An aspartate held on a strand between two isoleucines is the most distinctive residue of this site: a negative charge with greasy neighbours on both sides. A binder here has to satisfy both characters at once. The target is a nucleotidyltransferase domain-containing protein from Eubacteriales, and the sequence below may be one domain of it.

Target sequence: MDTNVLNELVEGILDIFNTQVIRIVLYGSYAKGTNTSESDVDVALLLNGNLNERTEDKLPDLVVDLNLKYDKVFSVIDIDYAFFLMRK

Starting binder, 94 residues: MKLLAKLLKLIKKLKKLKDALVKSIETNKTDEGVNTTIITEITRIFRRILRLATTITKKMKRKGDTTAKTIQELTRKIQKKFRRMLRPYIAIIV

Folding the sequences together gives this model.
């Protein structure tokens, strides 16, 4: 996968969520190393704090724009960081 | 159009899987294997929807067809619902 595309996704996410972003994680085929050029890009977004109605719409917009620009399928799912910590 | 009909079929399938997951949680709260299977299928169908919607939108934009905007809005709404649905269960698939 082109690192420029991934960087653009990360920059877009940081522009939307800024300090709420704790970690951005690849999972699925990319995490397992079974990905191909046709594989979807599964992204987990660890966020701090409550969901914001305004930013909730911006993330799908970013994903749609990047999917069209690069003919890729980014699937972005957010995770509550407090919940993630409780798993440990 | 043939691609649009396929997209609508996938959206219907996603809605059925969501209903199946809700029902499964209500009746089989402790059976993680069944819920994981349904969540995995939901994720698979969602990815197919995103791919097909992207293809359709590109074709419509090339023709100057304003339906492209409608498909983009539909895709955005589905992504938002998908994220909300999976948030409690994401630890299973990540």
């Amino acid at each position: 996968m082109d690192t420029n595309v991934l960087n653009e996704l990360v920059e877009g996410i940081l522009d939307i969520f800024n300090t709420q972003v704790i970690r951005i994680v690849l999972y699925g085929s990319y995490a397992k190393g079974t990905n191909t050029s046709e594989s979807d890009v599964d992204v987990a977004l660890l966020l701090n704090g409550n969901l914001n109605e305004r930013t909730e719409d911006k993330l799908p917009d970013l994903v749609v724009d990047l999917n069209l620009k690069y003919d890729k399928v980014f699937s972005v799912i957010d995770i509550d960081y407090a919940f993630f910590l409780m798993r440990k | 159009m043939k691609l649009l009909a396929k997209l609508l079929k996938l959206i219907k399938k996603l809605k059925k899987l969501k209903d199946a997951l809700v029902k499964s949680i209500e009746t089989n709260k402790t059976d993680e294997g069944v819920n994981t299977t349904i969540i995995t299928e939901i994720t698979r169908i969602f990815r197919r929807i995103l791919r097909l919607a992207t293809t359709i939108t590109k074709k419509m934009k090339r023709k100057g067809d304003t339906t492209a905007k409608t498909i983009q809005e539909l895709t955005r709404k589905i992504q938002k619902k998908f994220r909300r649905m999976l948030r409690p269960y994401i630890a299973i698939i990540v």

The aspartate is target Asp78, between Ile77 and Ile79. More acids surround it: Glu56, Asp57, Asp61 and Asp65 on helices, Asp40 and Asp42 near a strand, and Asp71 in a loop. Between them lie oily patches formed by Leu59, Pro60, Val64, Leu68 and Val73, with Tyr27 and Phe84 further along. The binder meets this surface with its second helix, its third helix and the tail that follows. All structures and outcomes here are computed; none has been measured.

Each candidate below carries two changes to the incumbent, the best design so far. The starting binder is the first incumbent.

## Candidate 1: positions 76 and 83

Both positions sit on the binder's helix 3. What happens when R76K and R83L are made together?

Prediction: the candidate performs about as well as the incumbent, which stays. In the incumbent, Arg76 lies against target Pro60 and pairs with the charge of Asp61. Arg83 pairs with Asp78, covers Leu59 and hydrogen-bonds to the backbone of Glu56. The candidate's own pose is too uncertain to show what Lys76 and Leu83 do instead. R76K keeps the positive charge while R83L removes one, yet the contacts do not explain why the total hardly moves.

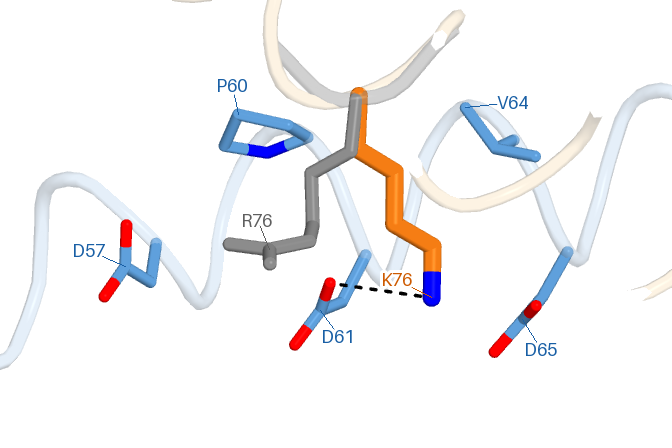
Close-up of R76K, with the old side chain gray, the new one orange and the target's residues, including Pro60 and Asp61, blue. These views use one predicted model apiece and draw its polar contacts as dashes; a bond that most other predictions lack is treated as absent in the text.

## Candidate 2: positions 46 and 94

F46T is on helix 2, and V94F is the last residue of the tail. Does a smaller side chain at one and a larger one at the other help?

Prediction: this is a poorer predicted binder, and the incumbent stays. Phe46 only grazes target Ser75, whereas Val94 nestles against Tyr27 and Ala44. No reliable pose shows the replacements. Phenylalanine is much bulkier than valine, so crowding at the tail may contribute, but the two changes are not separated.

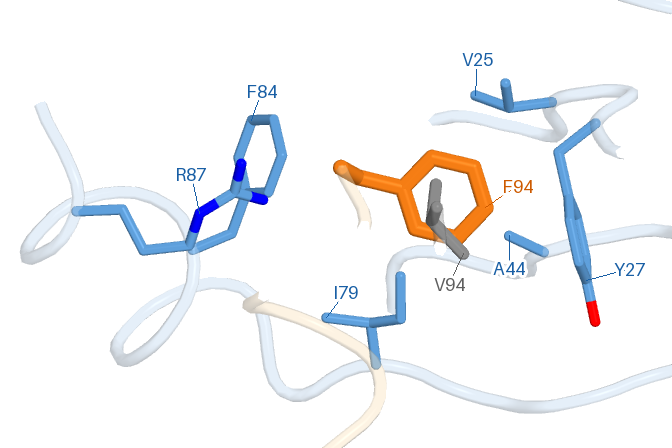
Close-up of V94F, the variant laid onto the earlier design's pose, with target residues including Tyr27, Ala44 and Phe84.

## Candidate 3: positions 58 and 79

K58N removes a positive charge from helix 2, and Q79K adds one to helix 3. Is that an even trade?

Prediction: the modelled interaction gets weaker, so the incumbent is kept. Lys58 pairs with target Asp71. Gln79 lies over Pro60 and Val63, a nonpolar spot. The new contacts cannot be read with confidence. One inference is that the charge leaves a place where an acid answers it and arrives where the nearest contacts are oily.

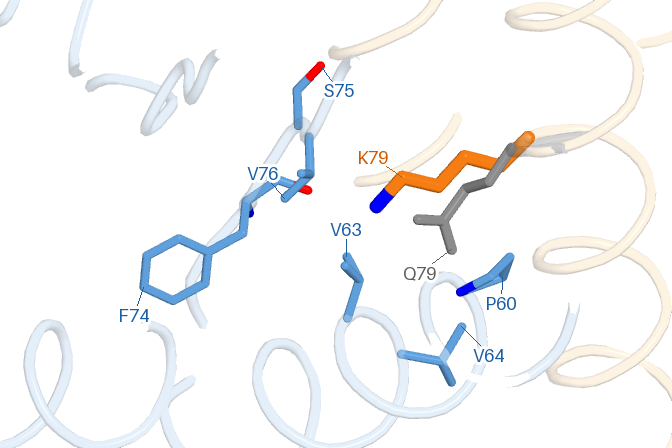
Close-up of Q79K, the variant laid onto the earlier design's pose, with target residues including Pro60, Val63 and Val64.

## Candidate 4: positions 51 and 91

R51H is on helix 2, and A91V is in the tail. Can histidine stand in for arginine here?

Prediction: the candidate underperforms the incumbent in silico and is dropped. Arg51 does several jobs: it pairs with target Asp40, hydrogen-bonds to the backbone of Glu38 and rests on Val73. Ala91 has only faint contact with Phe83 and Arg87 of the target. The new pose is not dependable. Histidine is shorter than arginine and often uncharged, which probably makes it a weaker partner for Asp40, though A91V could share the blame.

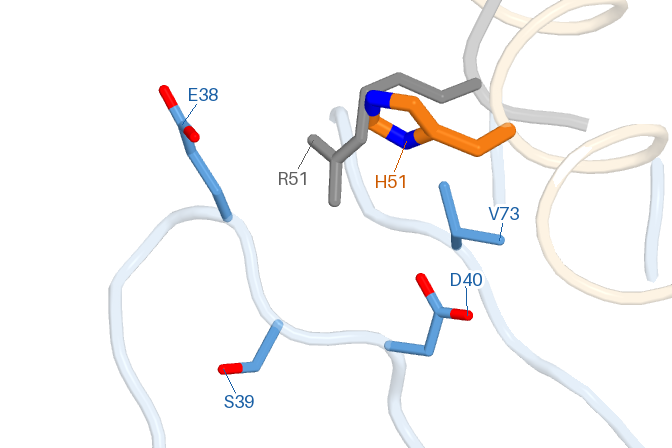
Close-up of R51H, with target residues including Glu38, Asp40 and Val73.

## Candidate 5: positions 72 and 83

Two changes on helix 3: Q72F brings in an aromatic ring, and R83H replaces an arginine. What do they do together?

Prediction: a poorer predicted binder results, and the incumbent stays. Gln72 lies against target Val64 and Leu68, so a greasy ring might look suitable. Arg83 holds Asp78, the backbone of Glu56 and Leu59. With no trustworthy pose for the pair, the contacts cannot say whether the ring, the histidine or both cause the drop.

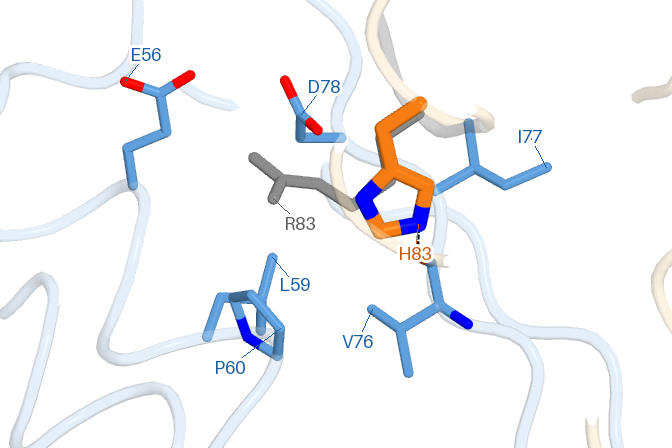
Close-up of R83H, with target residues including Glu56, Leu59 and Asp78.

## Candidate 6: positions 72 and 79

Helix 3 again: Q72K adds a charge, and Q79V swaps a polar side chain for an oily one. Better or worse?

Prediction: the candidate outperforms the incumbent in silico by a wide margin and becomes the new incumbent. Lys72 keeps the contacts of Gln72 with target Val64 and Leu68 and adds a salt bridge to Asp65. Val79 still covers Pro60, though no longer Val63. Elsewhere, the binder's Arg83 also pairs with Glu56, Leu86 reaches Ile77, and Arg87 hydrogen-bonds to the backbone of Asp78. The new charge pair at Asp65 is a likely contributor, but the gain belongs to both changes.

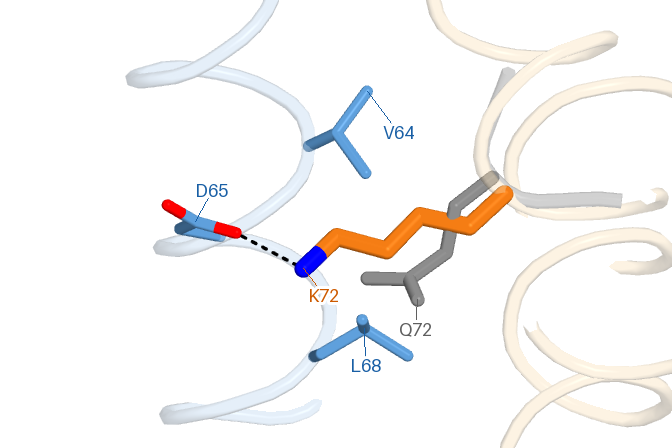
Close-up of Q72K, with target residues Val64, Asp65 and Leu68.

## Candidate 7: positions 58 and 76

K58H is on helix 2. R76K returns on helix 3, now in the new incumbent. Does either matter?

Prediction: the pair comes out level with the incumbent, which is retained. Lys58 loses its salt bridge to target Asp71; His58 instead touches Leu68 and hydrogen-bonds to its backbone. Arg76 pairs with both Asp57 and Asp61, while Lys76 keeps only Asp61 and adds contact with Val64. The tail's Ile90 also leaves Tyr27. Losses and gains may roughly cancel.

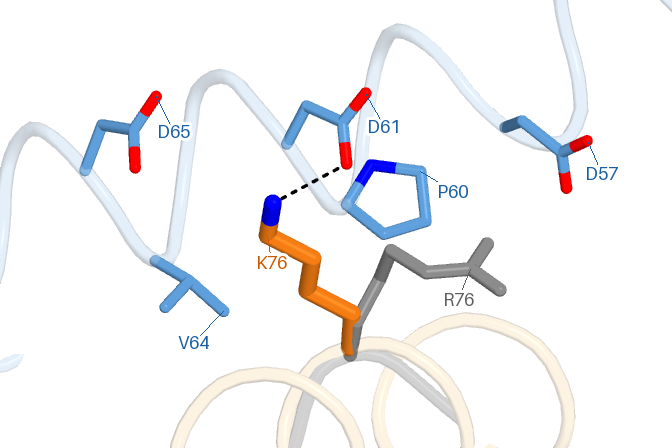
Close-up of R76K, with target residues including Asp57, Asp61 and Val64.

## Candidate 8: positions 72 and 94

K72Q restores the original glutamine on helix 3, while V94A trims the end of the tail. How much does this cost?

Prediction: the modelled interaction gets much weaker, and the incumbent stays. Gln72 still lies on target Val64 and Leu68 but loses the salt bridge to Asp65, as expected of an uncharged side chain. Val94 had touched Tyr27 and Phe84; Ala94 just brushes Ile79. Arg76 picks up Asp65, but Arg47 lets go of Asp40 and Arg83 of Glu56. The share of each change remains open.

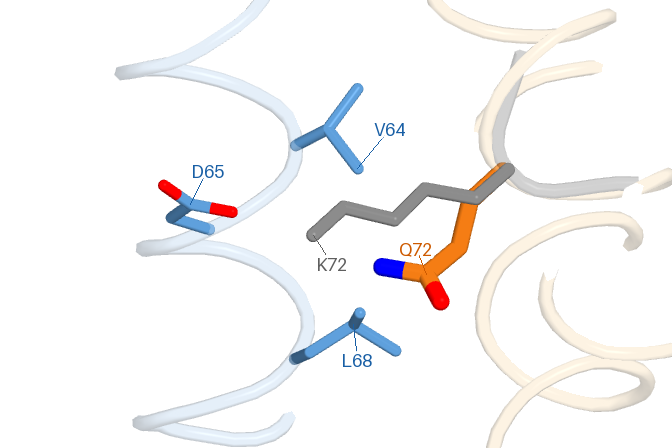
Close-up of K72Q, with target residues Val64, Asp65 and Leu68.

## Candidate 9: positions 82 and 89

F82L, on helix 3, and Y89F, in the tail, are both modest swaps among large side chains. Do they pass unnoticed?

Prediction: no; the candidate is a far poorer predicted binder, and the incumbent holds. Phe82 lies against target Ile77, and Leu82 has no lasting contact. Tyr89 had only a light touch on Arg87, which Phe89 does not keep. Nearby, the binder's Arg83 loses Glu56, and Arg87 loses the backbone of Asp78 and its contact with Ile79. Leucine's smaller, non-aromatic side chain may fill the space by Ile77 less well.

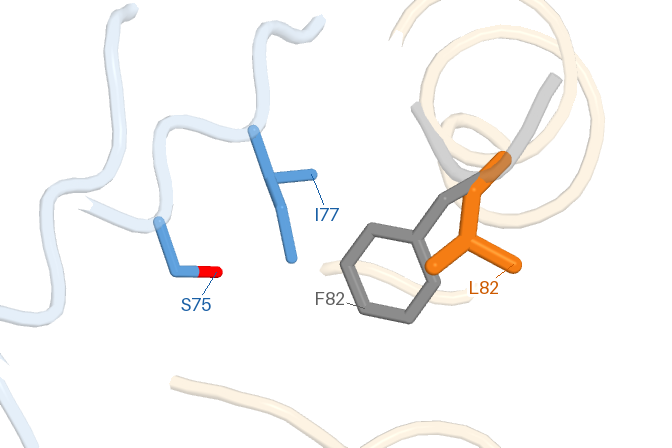
Close-up of F82L, with target residues Ser75 and Ile77.

## Candidate 10: positions 47 and 76

R47W puts a large ring on helix 2, and R76E reverses a charge on helix 3. Where does that leave the complex?

Prediction: the candidate underperforms in silico, and the incumbent stays. Arg47 had paired with target Asp40 and Asp42. In a shifted pose, Trp47 covers Pro60, Val63, Val64, Ser75 and Val76 and hydrogen-bonds to the backbone of Val76. Glu76, replacing an arginine that paired with Asp57 and Asp61, now sits near Asp61, where like charges should repel. Arg44 takes over Asp40, while Arg51 loses both Asp40 and Val73. Broad new contact does not make up the difference.

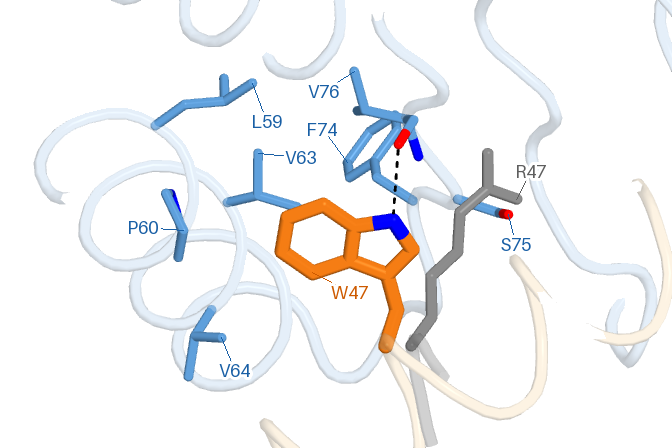
Close-up of R47W, the old binder laid onto the new pose, with target residues including Pro60, Val64 and Val76.

## Candidate 11: positions 47 and 57

Both changes are on helix 2: R47I trades charge for grease, and T57S removes one methyl group. Is this milder than a tryptophan?

Prediction: the candidate falls far below the incumbent, which stays. Arg47 pairs with target Asp40 and Asp42, and Thr57 rests on Leu68. The replacements' contacts cannot be read reliably. Isoleucine cannot form a salt bridge with either acid, a plausible reason for part of the loss.

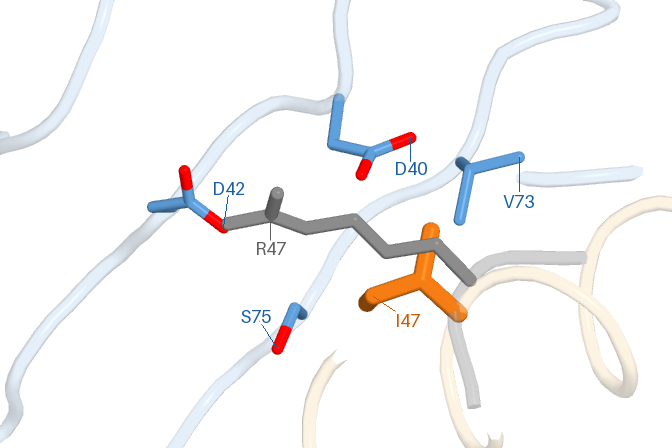
Close-up of R47I, with target residues including Asp40, Asp42 and Val73.

## Candidate 12: positions 80 and 93

K80W is on helix 3, and I93Y is in the tail. Can two aromatic side chains improve the fit?

Prediction: the modelled interaction becomes much weaker, and the incumbent is kept. Lys80 pairs with target Asp57 and touches Pro60. Trp80 keeps Pro60 and hydrogen-bonds to Asp57, but being neutral it gives up the charge pairing. Ile93 had touched Tyr27; Tyr93 finds no stable partner. The binder's Leu86 also leaves Ile77, and Arg87 loses the backbone of Asp78 and Ile79. The two changes cannot be told apart.

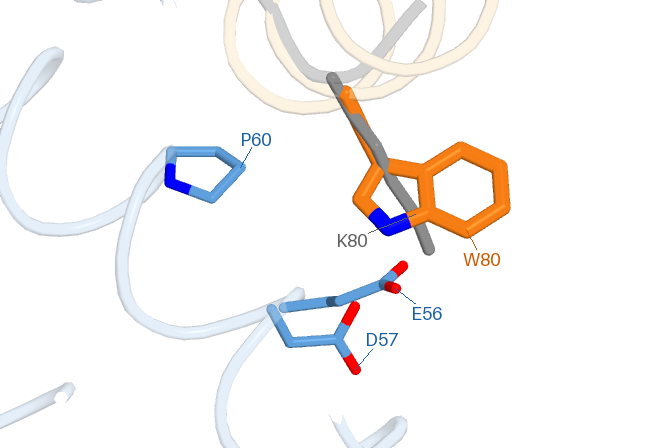
Close-up of K80W, with target residues Glu56, Asp57 and Pro60.

## Candidate 13: positions 83 and 94

R83M is on helix 3, and V94A appears again at the end of the tail. Can methionine do arginine's work?

Prediction: this is a far poorer predicted binder, so the incumbent stays. Arg83 pairs with target Glu56 and Asp78, hydrogen-bonds to the backbone of Glu56 and covers Leu59 and Pro60. Met83 keeps Leu59 and gains Val76, but without a charge it cannot pair with the acids. Val94 loses Tyr27 and Phe84, and the tail's Ile90 and Ala91 loosen too. Either change could be costly.

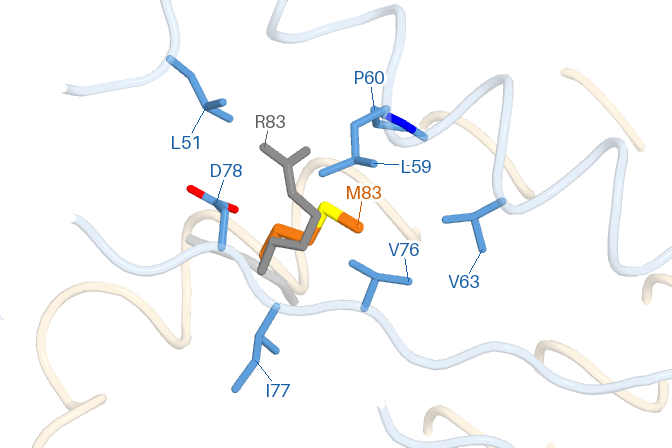
Close-up of R83M, with target residues including Leu59, Val76 and Asp78.

## Candidate 14: positions 79 and 87

Helix 3 takes V79A, a small trim, and R87V, the loss of a long charged side chain. What follows?

Prediction: the candidate underperforms the incumbent in silico by a wide margin and is not carried forward. Val79 covers target Pro60. Arg87 pairs with Asp78, hydrogen-bonds to its backbone and lies along Ile79. No dependable pose shows the new contacts. Valine has no charge to offer Asp78, so R87V is a reasonable suspect, though not an isolated one.

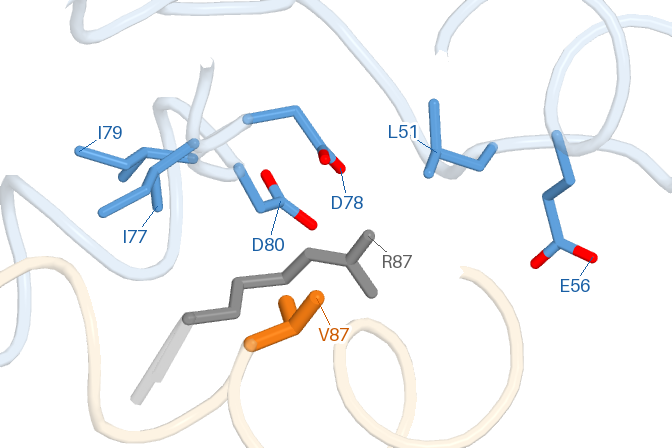
Close-up of R87V, with target residues including Ile77, Asp78 and Ile79.

## Candidate 15: positions 46 and 72

F46L is on helix 2, and K72A cuts a helix 3 lysine back to a methyl group. What is lost?

Prediction: a great deal; the modelled interaction is far weaker, and the incumbent stays. Phe46 has just a slight contact with target Ser75. Lys72 touches Val64 and Leu68 and pairs with Asp65. The new pose is unclear, but alanine is too short and uncharged to replace that combination, which probably accounts for some of the fall.

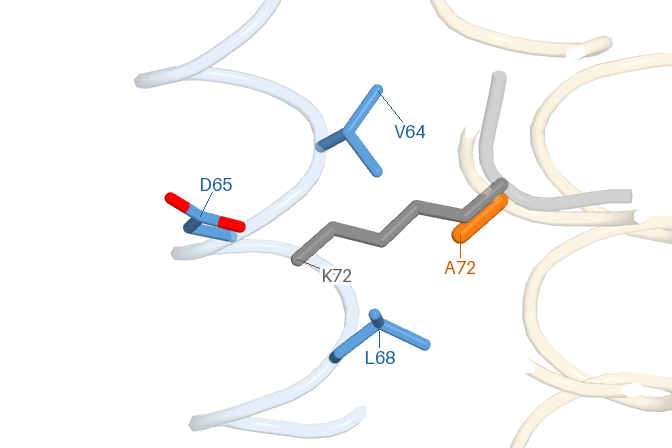
Close-up of K72A, with target residues Val64, Asp65 and Leu68.

## Candidate 16: positions 47 and 58

On helix 2, R47K and K58R exchange one positive side chain for another. Does it matter which is where?

Prediction: it does; the candidate is a better predicted binder and becomes the incumbent. Lys47 stays against target Asp40 and keeps its salt bridge to Asp42, losing the one to Asp40. Arg58 keeps Asp71 and also hydrogen-bonds to the backbone of Leu68. The binder's Arg51 moves from Asp40 to Asp71, while in the tail Ile93 gains Ile77 and Ile90 loses Tyr27. Arginine's greater capacity for hydrogen bonds may favor it at 58, but the changes are tested only as a pair.

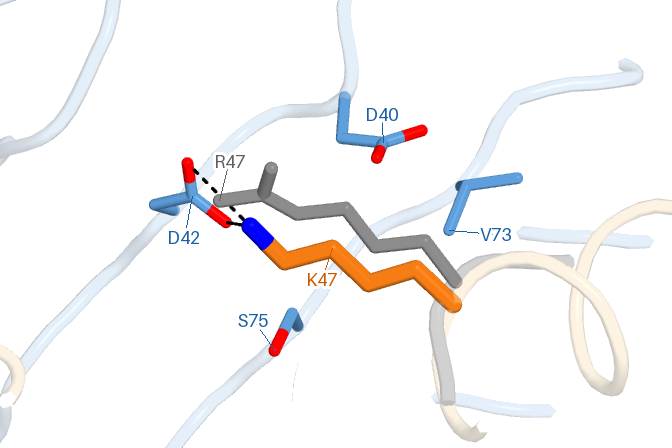
Close-up of R47K, with target residues including Asp40, Asp42 and Val73.

## Candidate 17: positions 54 and 79

T54Y enlarges a helix 2 side chain, and V79G removes one from helix 3. Does the gain cover the loss?

Prediction: it does not; the candidate is far worse in the model, and the incumbent stays. Thr54 touches target Asn67 and Leu68. Tyr54 keeps both, adds Val64 and hydrogen-bonds to Asn67. Gly79, however, has no side chain to cover Pro60, a likely cost. Arg51 also swings back from Asp71 to Asp40, and Thr75 leaves Val64. The added tyrosine contacts are not enough here, but its own effect remains unknown.

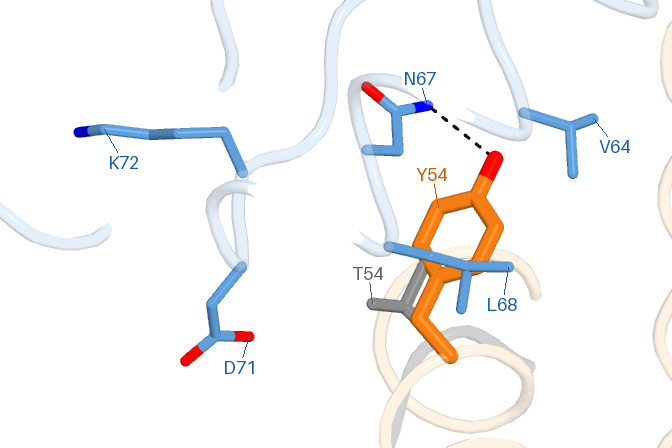
Close-up of T54Y, with target residues including Val64, Asn67 and Leu68.

## Candidate 18: positions 54 and 76

T54I puts an oily side chain on helix 2, and R76K is made once more on helix 3. What now?

Prediction: the modelled interaction gets stronger, and this candidate replaces the incumbent. Ile54 keeps target Asn67, leaves Leu68 and reaches Asp71 and Val73. Lys76 holds Asp61 and gains Val64, while giving up Asp57 and Pro60. In the tail, Ile90 regains Tyr27, and Ala91 and Val94 touch Phe84; against that, Arg58 loses its salt bridge to Asp71. Isoleucine's larger nonpolar surface suits Val73, a plausible part of the gain.

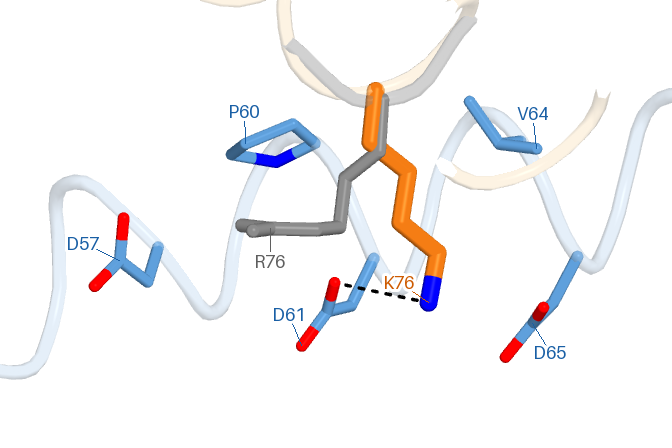
Close-up of R76K, with target residues including Asp57, Asp61 and Val64.

## What this target wants

The last candidate is the best design overall, and it is predicted to be far better than the starting binder. It carries R47K, T54I, R58 in place of Lys58, Q72K, R76K and Q79V.

Best design: MKLLAKLLKLIKKLKKLKDALVKSIETNKTDEGVNTTIITEITRIFKRILRLAITITRKMKRKGDTTAKTIKELTKKIVKKFRRMLRPYIAIIV

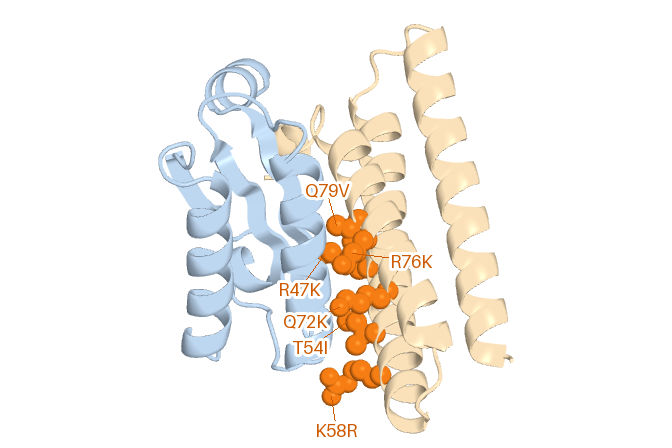
The whole final complex, target pale blue and binder pale orange, with the side chains that differ from the start as orange spheres.

The predictions favor a binder that answers the target's acids with positive side chains and fills the gaps between them with oily ones. On helix 3, lysine at 72 is the best-supported choice: it joins the largest gain, and every candidate that removes it falls sharply, always alongside a second change. Position 76 accepts arginine or lysine near Asp61; glutamate appears only in a weaker pair. Lysine at 80 and arginine at 87 face Asp57 and Asp78, and the candidates replacing them do much worse. Arginine at 83 spans Glu56 and Asp78, but its case is less settled, since R83L came through level in the starting binder.

On helix 2, a positive side chain at 47 suits Asp40 and Asp42, while tryptophan and isoleucine appear only in losing pairs. Arginine at 51 is also favored. Position 58 does well with arginine, though histidine holds level in one pair. Isoleucine at 54 is favored beside Val73.

The oily contacts need matching shapes. Valine at 79 covers Pro60, phenylalanine at 82 meets Ile77, and valine at 94 lies by Tyr27 and Phe84; candidates with smaller side chains at these places, or a larger one at 94, all lose ground. What the predictions advise against, then, is stripping charge from beside the acids, placing a negative charge near Asp61, or trimming these oily contacts. Because every candidate pairs two changes, each lesson about a single position remains an inference.